Mutations of a nanobody against a Caulobacter DUF2147 protein

The surface covered by the binder, a nanobody, is formed by strands and loops of a DUF2147 domain-containing protein from Caulobacter. It mixes aromatic side chains with acidic and basic ones. All structures and effects on binding described here are computed, and none is measured.

Target sequence: METPMLALLLAVSLQAAAPLAGDWVVDLSAKPDQPYFKGMSLRLEADGRVTGSFYDSEIQAGRWKTSKGRTCASFRTTDGQGPYHTSVCQVAEGLEGQTWAEHRNFVFIWRAKPATEADRKAKWW

Starting binder sequence: QVQLQESGGGLVQPGGSLRLSCTASESISDLDRMGWYRQISGKERELVARIYRIGDLTDYSDSVKGRFTITRDNTKNTVYLQMNSLKRGDTAVYYCNAVLRRRFKIYNIWGQGTQVTVSS

Predicted structure:
């Protein structure tokens, strides 16, 4: 009994990449006339780990999960003075996240869009 | 390499005011944070005030809170420290600091320092 070639190809095509994975432009602008962007690269591992970078810092202790129809990740980065803790979820037009820095008594909320080739060549990437 | 040039120090009476300026050789909108530290004679350098690029969030030591104000002017590549209600205990060398984060590295950049003396 031959395994149908079409069935095997369809099974492979149903395993799309994880929705958070890839290169992202994070919009940290406080006002529209004061743009401030930073790069984020996310790799999602099958065992639930997240690796990559955000704001020129290597991601540490990153985890991701899909639960209740939402795919989100949490991870830690640093500014050299203290830790930053990020929670990010996939939304309709990209990503929505927030980052908490307890040592700064501060939280900032941001959105991200997929990076283009031009974005990856930018000085701020 | 980013360089910092400080000005505005000097001699002032208790209760007086001074404004320190720190001008960067490159755009300050690319710096993660800028601030002022001081070294009181015989003590370690300590934070006075700092301003972060994200959210223009400011941070002050308790000893200057309510008396000093840090501001940033991106068009002049300058950070200011307005020092009001000065006390003799504010006498110190004041240093401008900037932090650049680039290519997974953190660079601390320091000015040469400017003397502030509060004395009658």
């Amino acid at each position: 009994m031959e395994t149908p070639m079409l069935a095997l190809l369809l099974a492979v095509s149903l395993q799309a990449a994880a929705p958070l994975a890839g290169d992202w432009v994070v919009d940290l602008s406080a006002k529209p006339d004061q743009p401030y962007f930073k790069g984020m690269s996310l790799r999602l591992e099958a065992d639930g780990r997240v690796t990559g970078s955000f704001y020129d810092s290597e991601i540490q202790a990153g985890r991701w999960k899909t639960s209740k129809g939402r795919t989100c990740a949490s991870f830690r980065t640093t500014d050299g003075q203290g830790p930053y803790h990020t929670s990010v979820c996939q939304v309709a037009e990209g990503l929505e996240g927030q980052t908490w820095a307890e040592h700064r008594n501060f939280v900032f909320i941001w959105r991200a869009k997929p990076a283009t080739e031009a974005d990856r060549k930018a000085k701020w990437w | 390499q980013v360089q910092l040039q400080e000005s505005g120090g000097g001699l002032v009476q208790p209760g007086g005011s001074l404004r320190l300026s720190c001008t960067a050789s490159e755009s300050i909108s690319d710096l993660d944070r800028m601030g002022w530290y001081r070294q009181i004679s015989g003590k370690e350098r300590e934070l006075v005030a700092r301003i972060y690029r994200i959210g223009d969030l400011t941070d002050y030591s308790d000893s200057v809170k309510g008396r000093f104000t840090i501001t940033r002017d991106n068009t002049k590549n300058t950070v200011y420290l307005q020092m009001n209600s000065l006390k003799r205990g504010d006498t110190a060398v004041y240093y401008c600091n900037a932090v650049l984060r680039r290519r997974f590295k953190i660079y601390n950049i320091w000015g040469q320092g400017t003397q502030v003396t509060v004395s009658s």

Numbering is sequential along each chain rather than by an antibody convention. Each candidate is made from, and compared with, the best design so far, called the parent.

1. After Gly55Leu and Leu57Lys in CDR2, the binder is predicted to show about the same affinity as the parent. Leu55 only grazes target Ala30, Val107 and Phe108, while Lys57 lies against target Phe106 as the leucine does. Lysine's hydrocarbon stem may be an adequate substitute there. Neither mutation is retained.

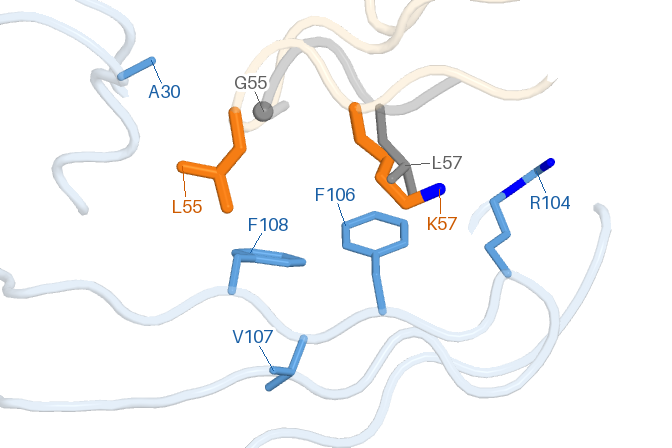
Gly55Leu and Leu57Lys near target Ala30, Phe106 and Phe108, with old side chains gray, new ones orange and target residues blue. Here and below, any dashes link polar atoms that lie close in one sampled model; only those that persist from model to model count as bonds in the text.

2. Arg53Met in CDR2, with Phe104Gly in CDR3, sends predicted binding down. Methionine keeps contact with target Tyr36 but cannot make arginine's hydrogen bond to the target Pro35 backbone. Glycine exchanges the ring's packing against target Ser53, Asp56 and Ser57 for a backbone hydrogen bond to Asp56. Either mutation could be responsible, and the parent stands.

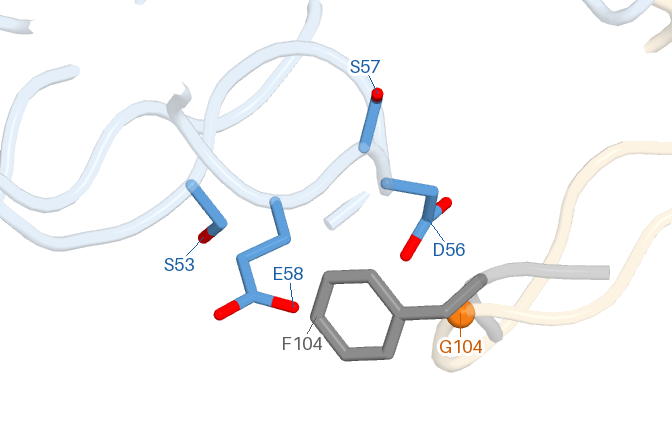
Phe104Gly beside target Ser53, Asp56, Ser57 and Glu58.

3. The computed effect of Arg53Lys on binding is unfavorable. Lysine preserves the positive charge and the contact with target Tyr36, but the hydrogen bond to target Pro35 disappears. Charge alone is apparently insufficient here, and the mutation is discarded.

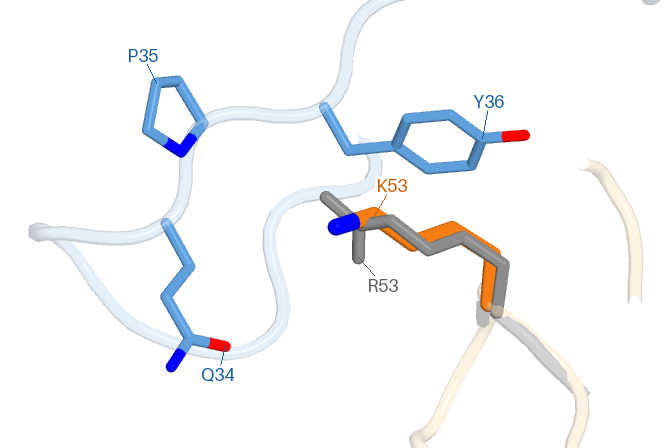
Arg53Lys beside target Gln34, Pro35 and Tyr36.

4. After Asp32Gly in CDR1, the binder is expected to show a large loss in affinity. The parent's aspartate hydrogen-bonds to target Tyr55, despite lying near the like charge of target Asp79. With glycine, the binder cannot be placed reliably on the target, which suggests that the aspartate helps anchor it. Asp32 stays.

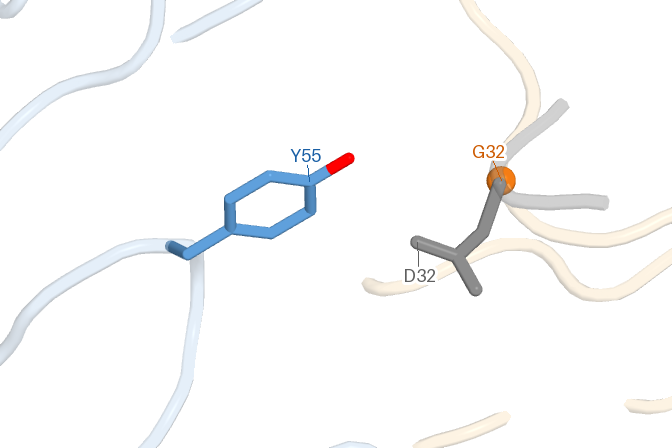
Asp32Gly beside target Tyr55.

5. Arg53Phe moves predicted binding up. The ring rests against target Tyr36, and although the Pro35 hydrogen bond goes, others form from the backbones of binder Asp30 and Leu31 to target Lys38 and Tyr36, and from framework Arg72 to target Gln34. Binder Arg33 loses its salt bridge to target Asp79, and binder Ile54 its packing with target Phe106. A broad, flat group may suit the tyrosine better than lysine or methionine does. This candidate becomes the parent.

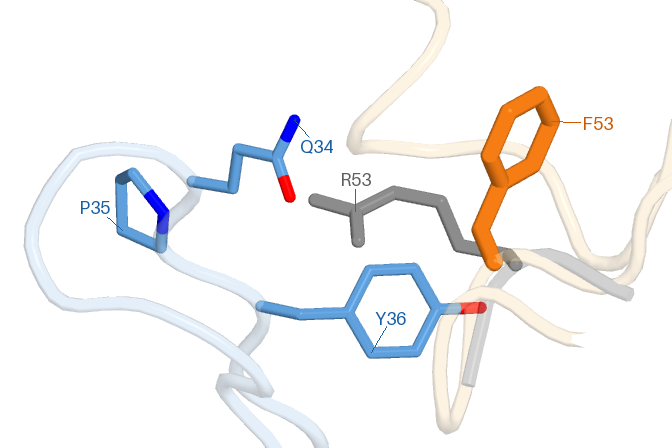
Arg53Phe beside target Gln34, Pro35 and Tyr36.

6. For Arg102Lys and Phe104Ala in CDR3, the modelled effect on binding is strongly unfavorable. Position 102 has only marginal target contact with either side chain. Alanine makes a backbone hydrogen bond with target Asp56 but gives up the ring's packing, and the CDR1 bond to target Lys38 is lost. The missing ring is the likelier cause, though the pair cannot establish this. Both are dropped.

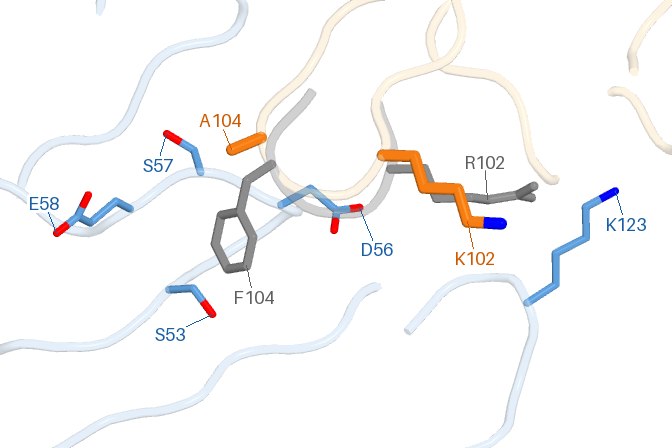
Arg102Lys and Phe104Ala near target Ser53, Asp56, Ser57 and Lys123.

7. After Phe104Gly alone, the binder is predicted to lose much of the parent's affinity. Packing across target Ser53, Asp56 and Ser57 dwindles to a faint contact with Asp56, and the hydrogen bonds from CDR1 to target Lys38 and from CDR2 to target Arg104 vanish. The ring plausibly steadies the whole binder by covering these small side chains, and it is kept.

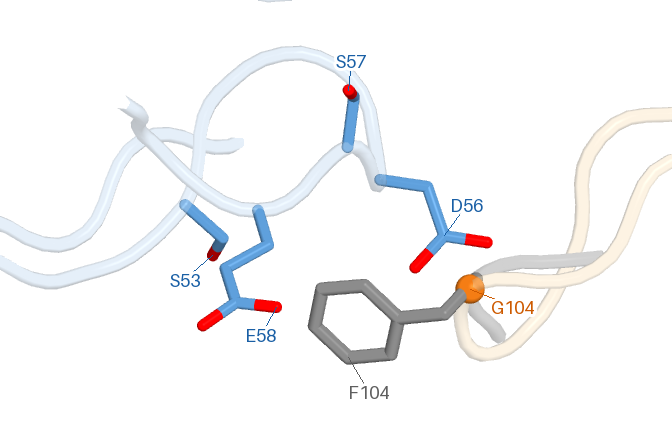
Phe104Gly with target Ser53, Asp56, Ser57 and Glu58.

8. Ser29Val in CDR1, with Asp56Gly in CDR2, takes computed binding sharply down. Both serine and valine merely brush target Tyr36. Binder Asp56 lightly touches target Ala30, Lys31 and Gln34, whereas glycine has no consistent partner. Elsewhere, binder Arg50 replaces Tyr52 in bonding to target Gln81. These modest changes hardly explain the size of the loss, and the parent is unchanged.

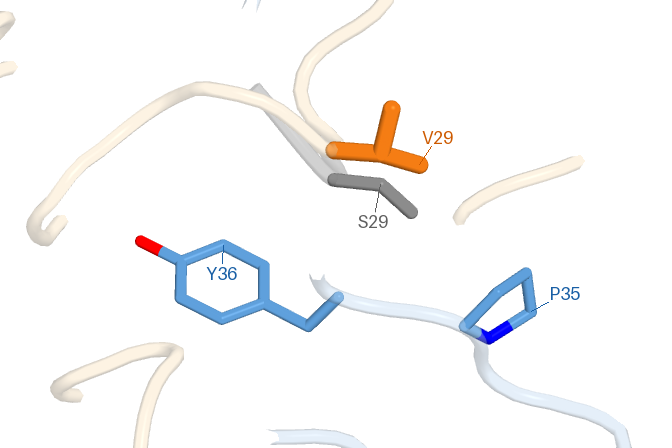
Ser29Val beside target Pro35 and Tyr36.

9. The predicted effect of Asp56Gly by itself is also strongly unfavorable, so the preceding loss does not require Ser29Val. Only a slight contact with target Ala30 remains. The contacts say little about why, but glycine may loosen CDR2, and it removes a negative charge near target Lys31. The mutation is rejected.

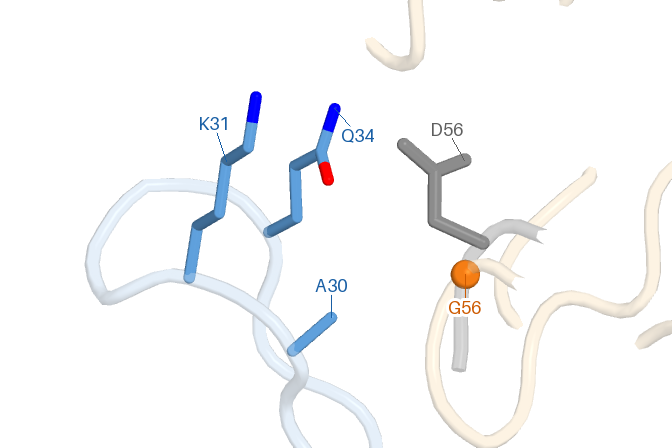
Asp56Gly near target Ala30, Lys31 and Gln34.

10. After Asp56Glu, the binder shows a loss in modelled affinity. Glutamate still skims target Ala30 and Lys31 but no longer Gln34, and a new salt bridge from binder Glu26 to target Lys123 does not compensate. Since the charge is conserved, side-chain length seems to matter too. The aspartate remains.

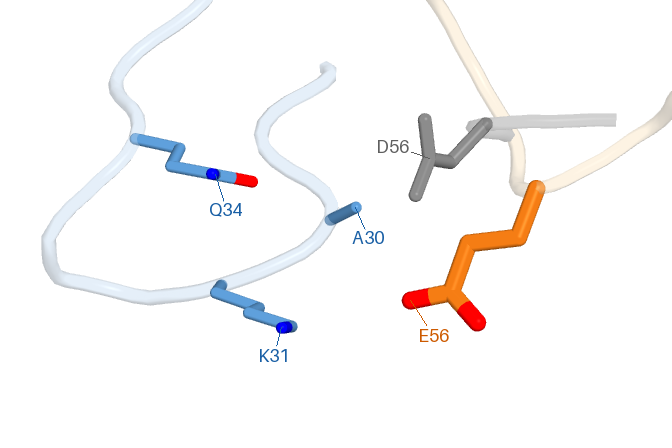
Asp56Glu near target Ala30, Lys31 and Gln34.

11. Asp30Gln in CDR1, with Ile54Phe in CDR2, drives predicted binding sharply up. Gln30 keeps the backbone bond to target Lys38 and adds packing against target Trp124. Phe54 retains target Leu28, Phe108 and the backbone bond to target Arg104, while trading target Tyr36 and Tyr55 for Tyr84, Thr99 and Phe106. The larger ring probably fills this mostly hydrophobic pocket better, although the two contributions cannot be separated. Both pass into the new parent.

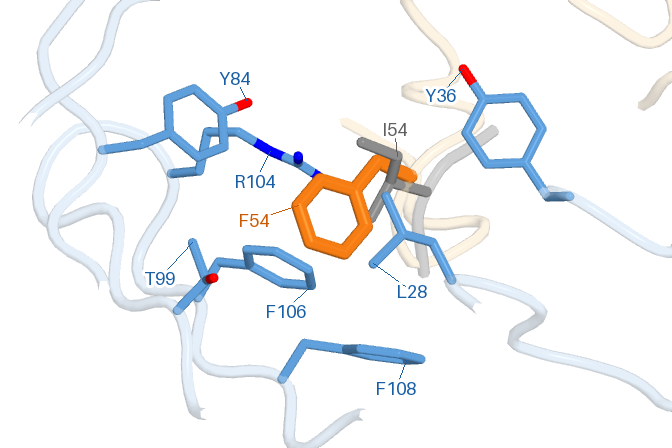
Ile54Phe among target Leu28, Tyr36, Tyr84, Thr99, Arg104, Phe106 and Phe108.

12. For Gly55Ala and Arg102Tyr, the expected effect on binding is strongly unfavorable. Alanine settles against target Phe108, which glycine only approaches. In this parent, Arg102 lies along target Lys123 and hydrogen-bonds to the backbones of Lys123 and the terminal Trp125, whereas tyrosine scarcely engages the target. Losing those bonds is a plausible cause, though alanine may contribute. Neither is carried forward.

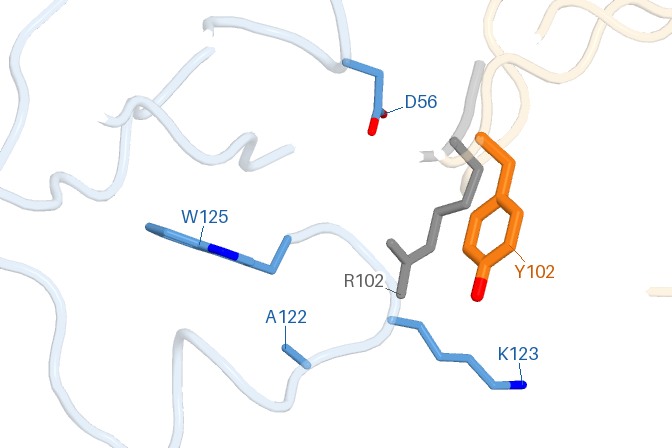
Arg102Tyr near target Asp56, Ala122, Lys123 and Trp125.

13. After Asp56Gln and Leu57Met, the binder is predicted to have lower affinity than the parent. Binder Asp56 now forms a salt bridge with target Lys31, which neutral glutamine exchanges for contact with target Ala30 and a hydrogen bond to target Gln34. Methionine preserves the packing with target Phe106, so the lost bridge is the more likely, though unisolated, explanation. The parent is retained.

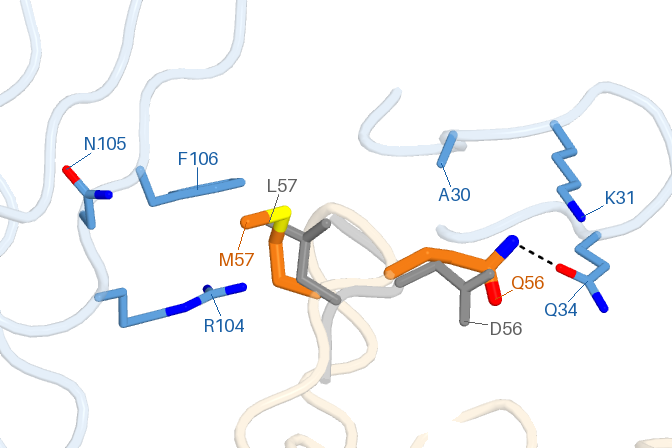
Asp56Gln and Leu57Met near target Ala30, Lys31, Gln34 and Phe106.

14. Asp32Thr brings computed binding steeply down. Threonine touches target Tyr55 without hydrogen-bonding to it. CDR3 gains contacts with target Asp56, but binder Gln30 loses target Lys38 and Trp124, and the bridge to target Lys31 breaks. As with glycine, the bond to Tyr55 appears to be worth more than relief from repulsion by target Asp79. The mutation is not kept.

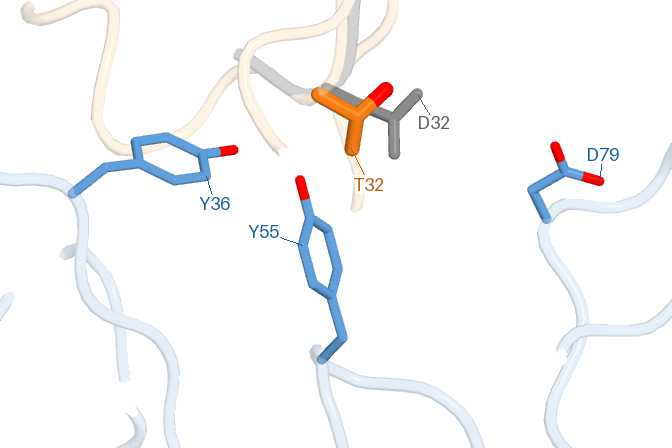
Asp32Thr near target Tyr36, Tyr55 and Asp79.

15. The predicted effect of Phe53Pro and Gly55Asp on binding is strongly unfavorable. Proline still meets target Tyr36, Asp55 presses against target Phe106, and binder Gln30 again loses both partners. Proline offers less surface and may distort CDR2, while aspartate puts a charge against a hydrophobic patch. Either could explain the result, and both are set aside.

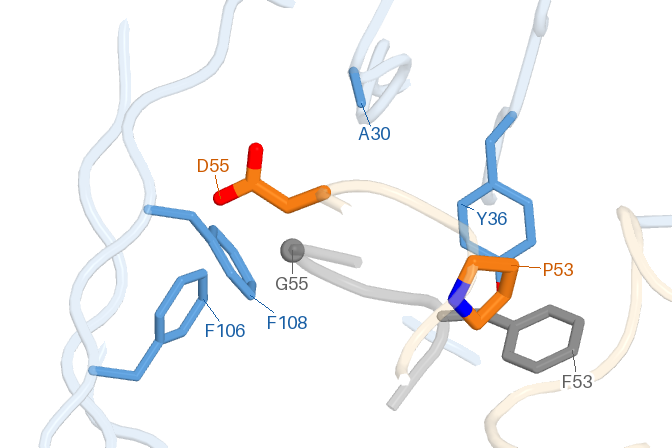
Phe53Pro and Gly55Asp near target Ala30, Tyr36, Phe106 and Phe108.

The best design overall is candidate 11, which carries Asp30Gln, Arg53Phe and Ile54Phe. Its interface is modelled with confidence, and its predicted binding is far better than that of the starting nanobody.

Final binder sequence: QVQLQESGGGLVQPGGSLRLSCTASESISQLDRMGWYRQISGKERELVARIYFFGDLTDYSDSVKGRFTITRDNTKNTVYLQMNSLKRGDTAVYYCNAVLRRRFKIYNIWGQGTQVTVSS

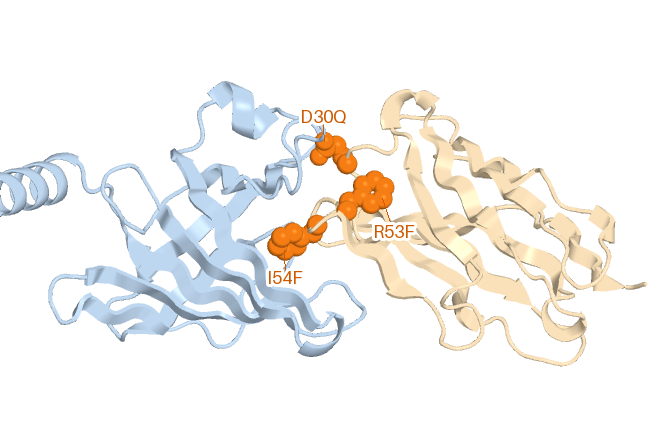
The whole final complex, with the target pale blue, the binder pale orange and side chains that differ from the start as orange spheres.

Against this target, the predictions favor aromatic rings at three binder positions: Phe53 against target Tyr36, Phe54 in the pocket lined by target Leu28, Tyr84, Phe106 and Phe108, and Phe104 across target Ser53, Asp56 and Ser57. The support for Phe54 is shared with Gln30, which reaches target Trp124.

Around these rings, the predictions favor short acidic side chains on the binder, with Asp32 bonding to target Tyr55 and Asp56 pairing with target Lys31. Binder Arg102 holds the target's C-terminal backbone, though it is never varied alone. Binder Arg33 and Arg101 engage target Asp79 and nearby backbone, but their importance is untested.

The changes to avoid, according to the predictions, are shrinking binder Phe104, replacing either aspartate even with a similar residue, and placing lysine at position 53. Paired mutations also count, less certainly, against methionine or proline at 53 and alanine or aspartate at 55. Binder positions 55 and 57 nevertheless allow some freedom, since leucine and lysine together leave predicted binding about level in the starting design.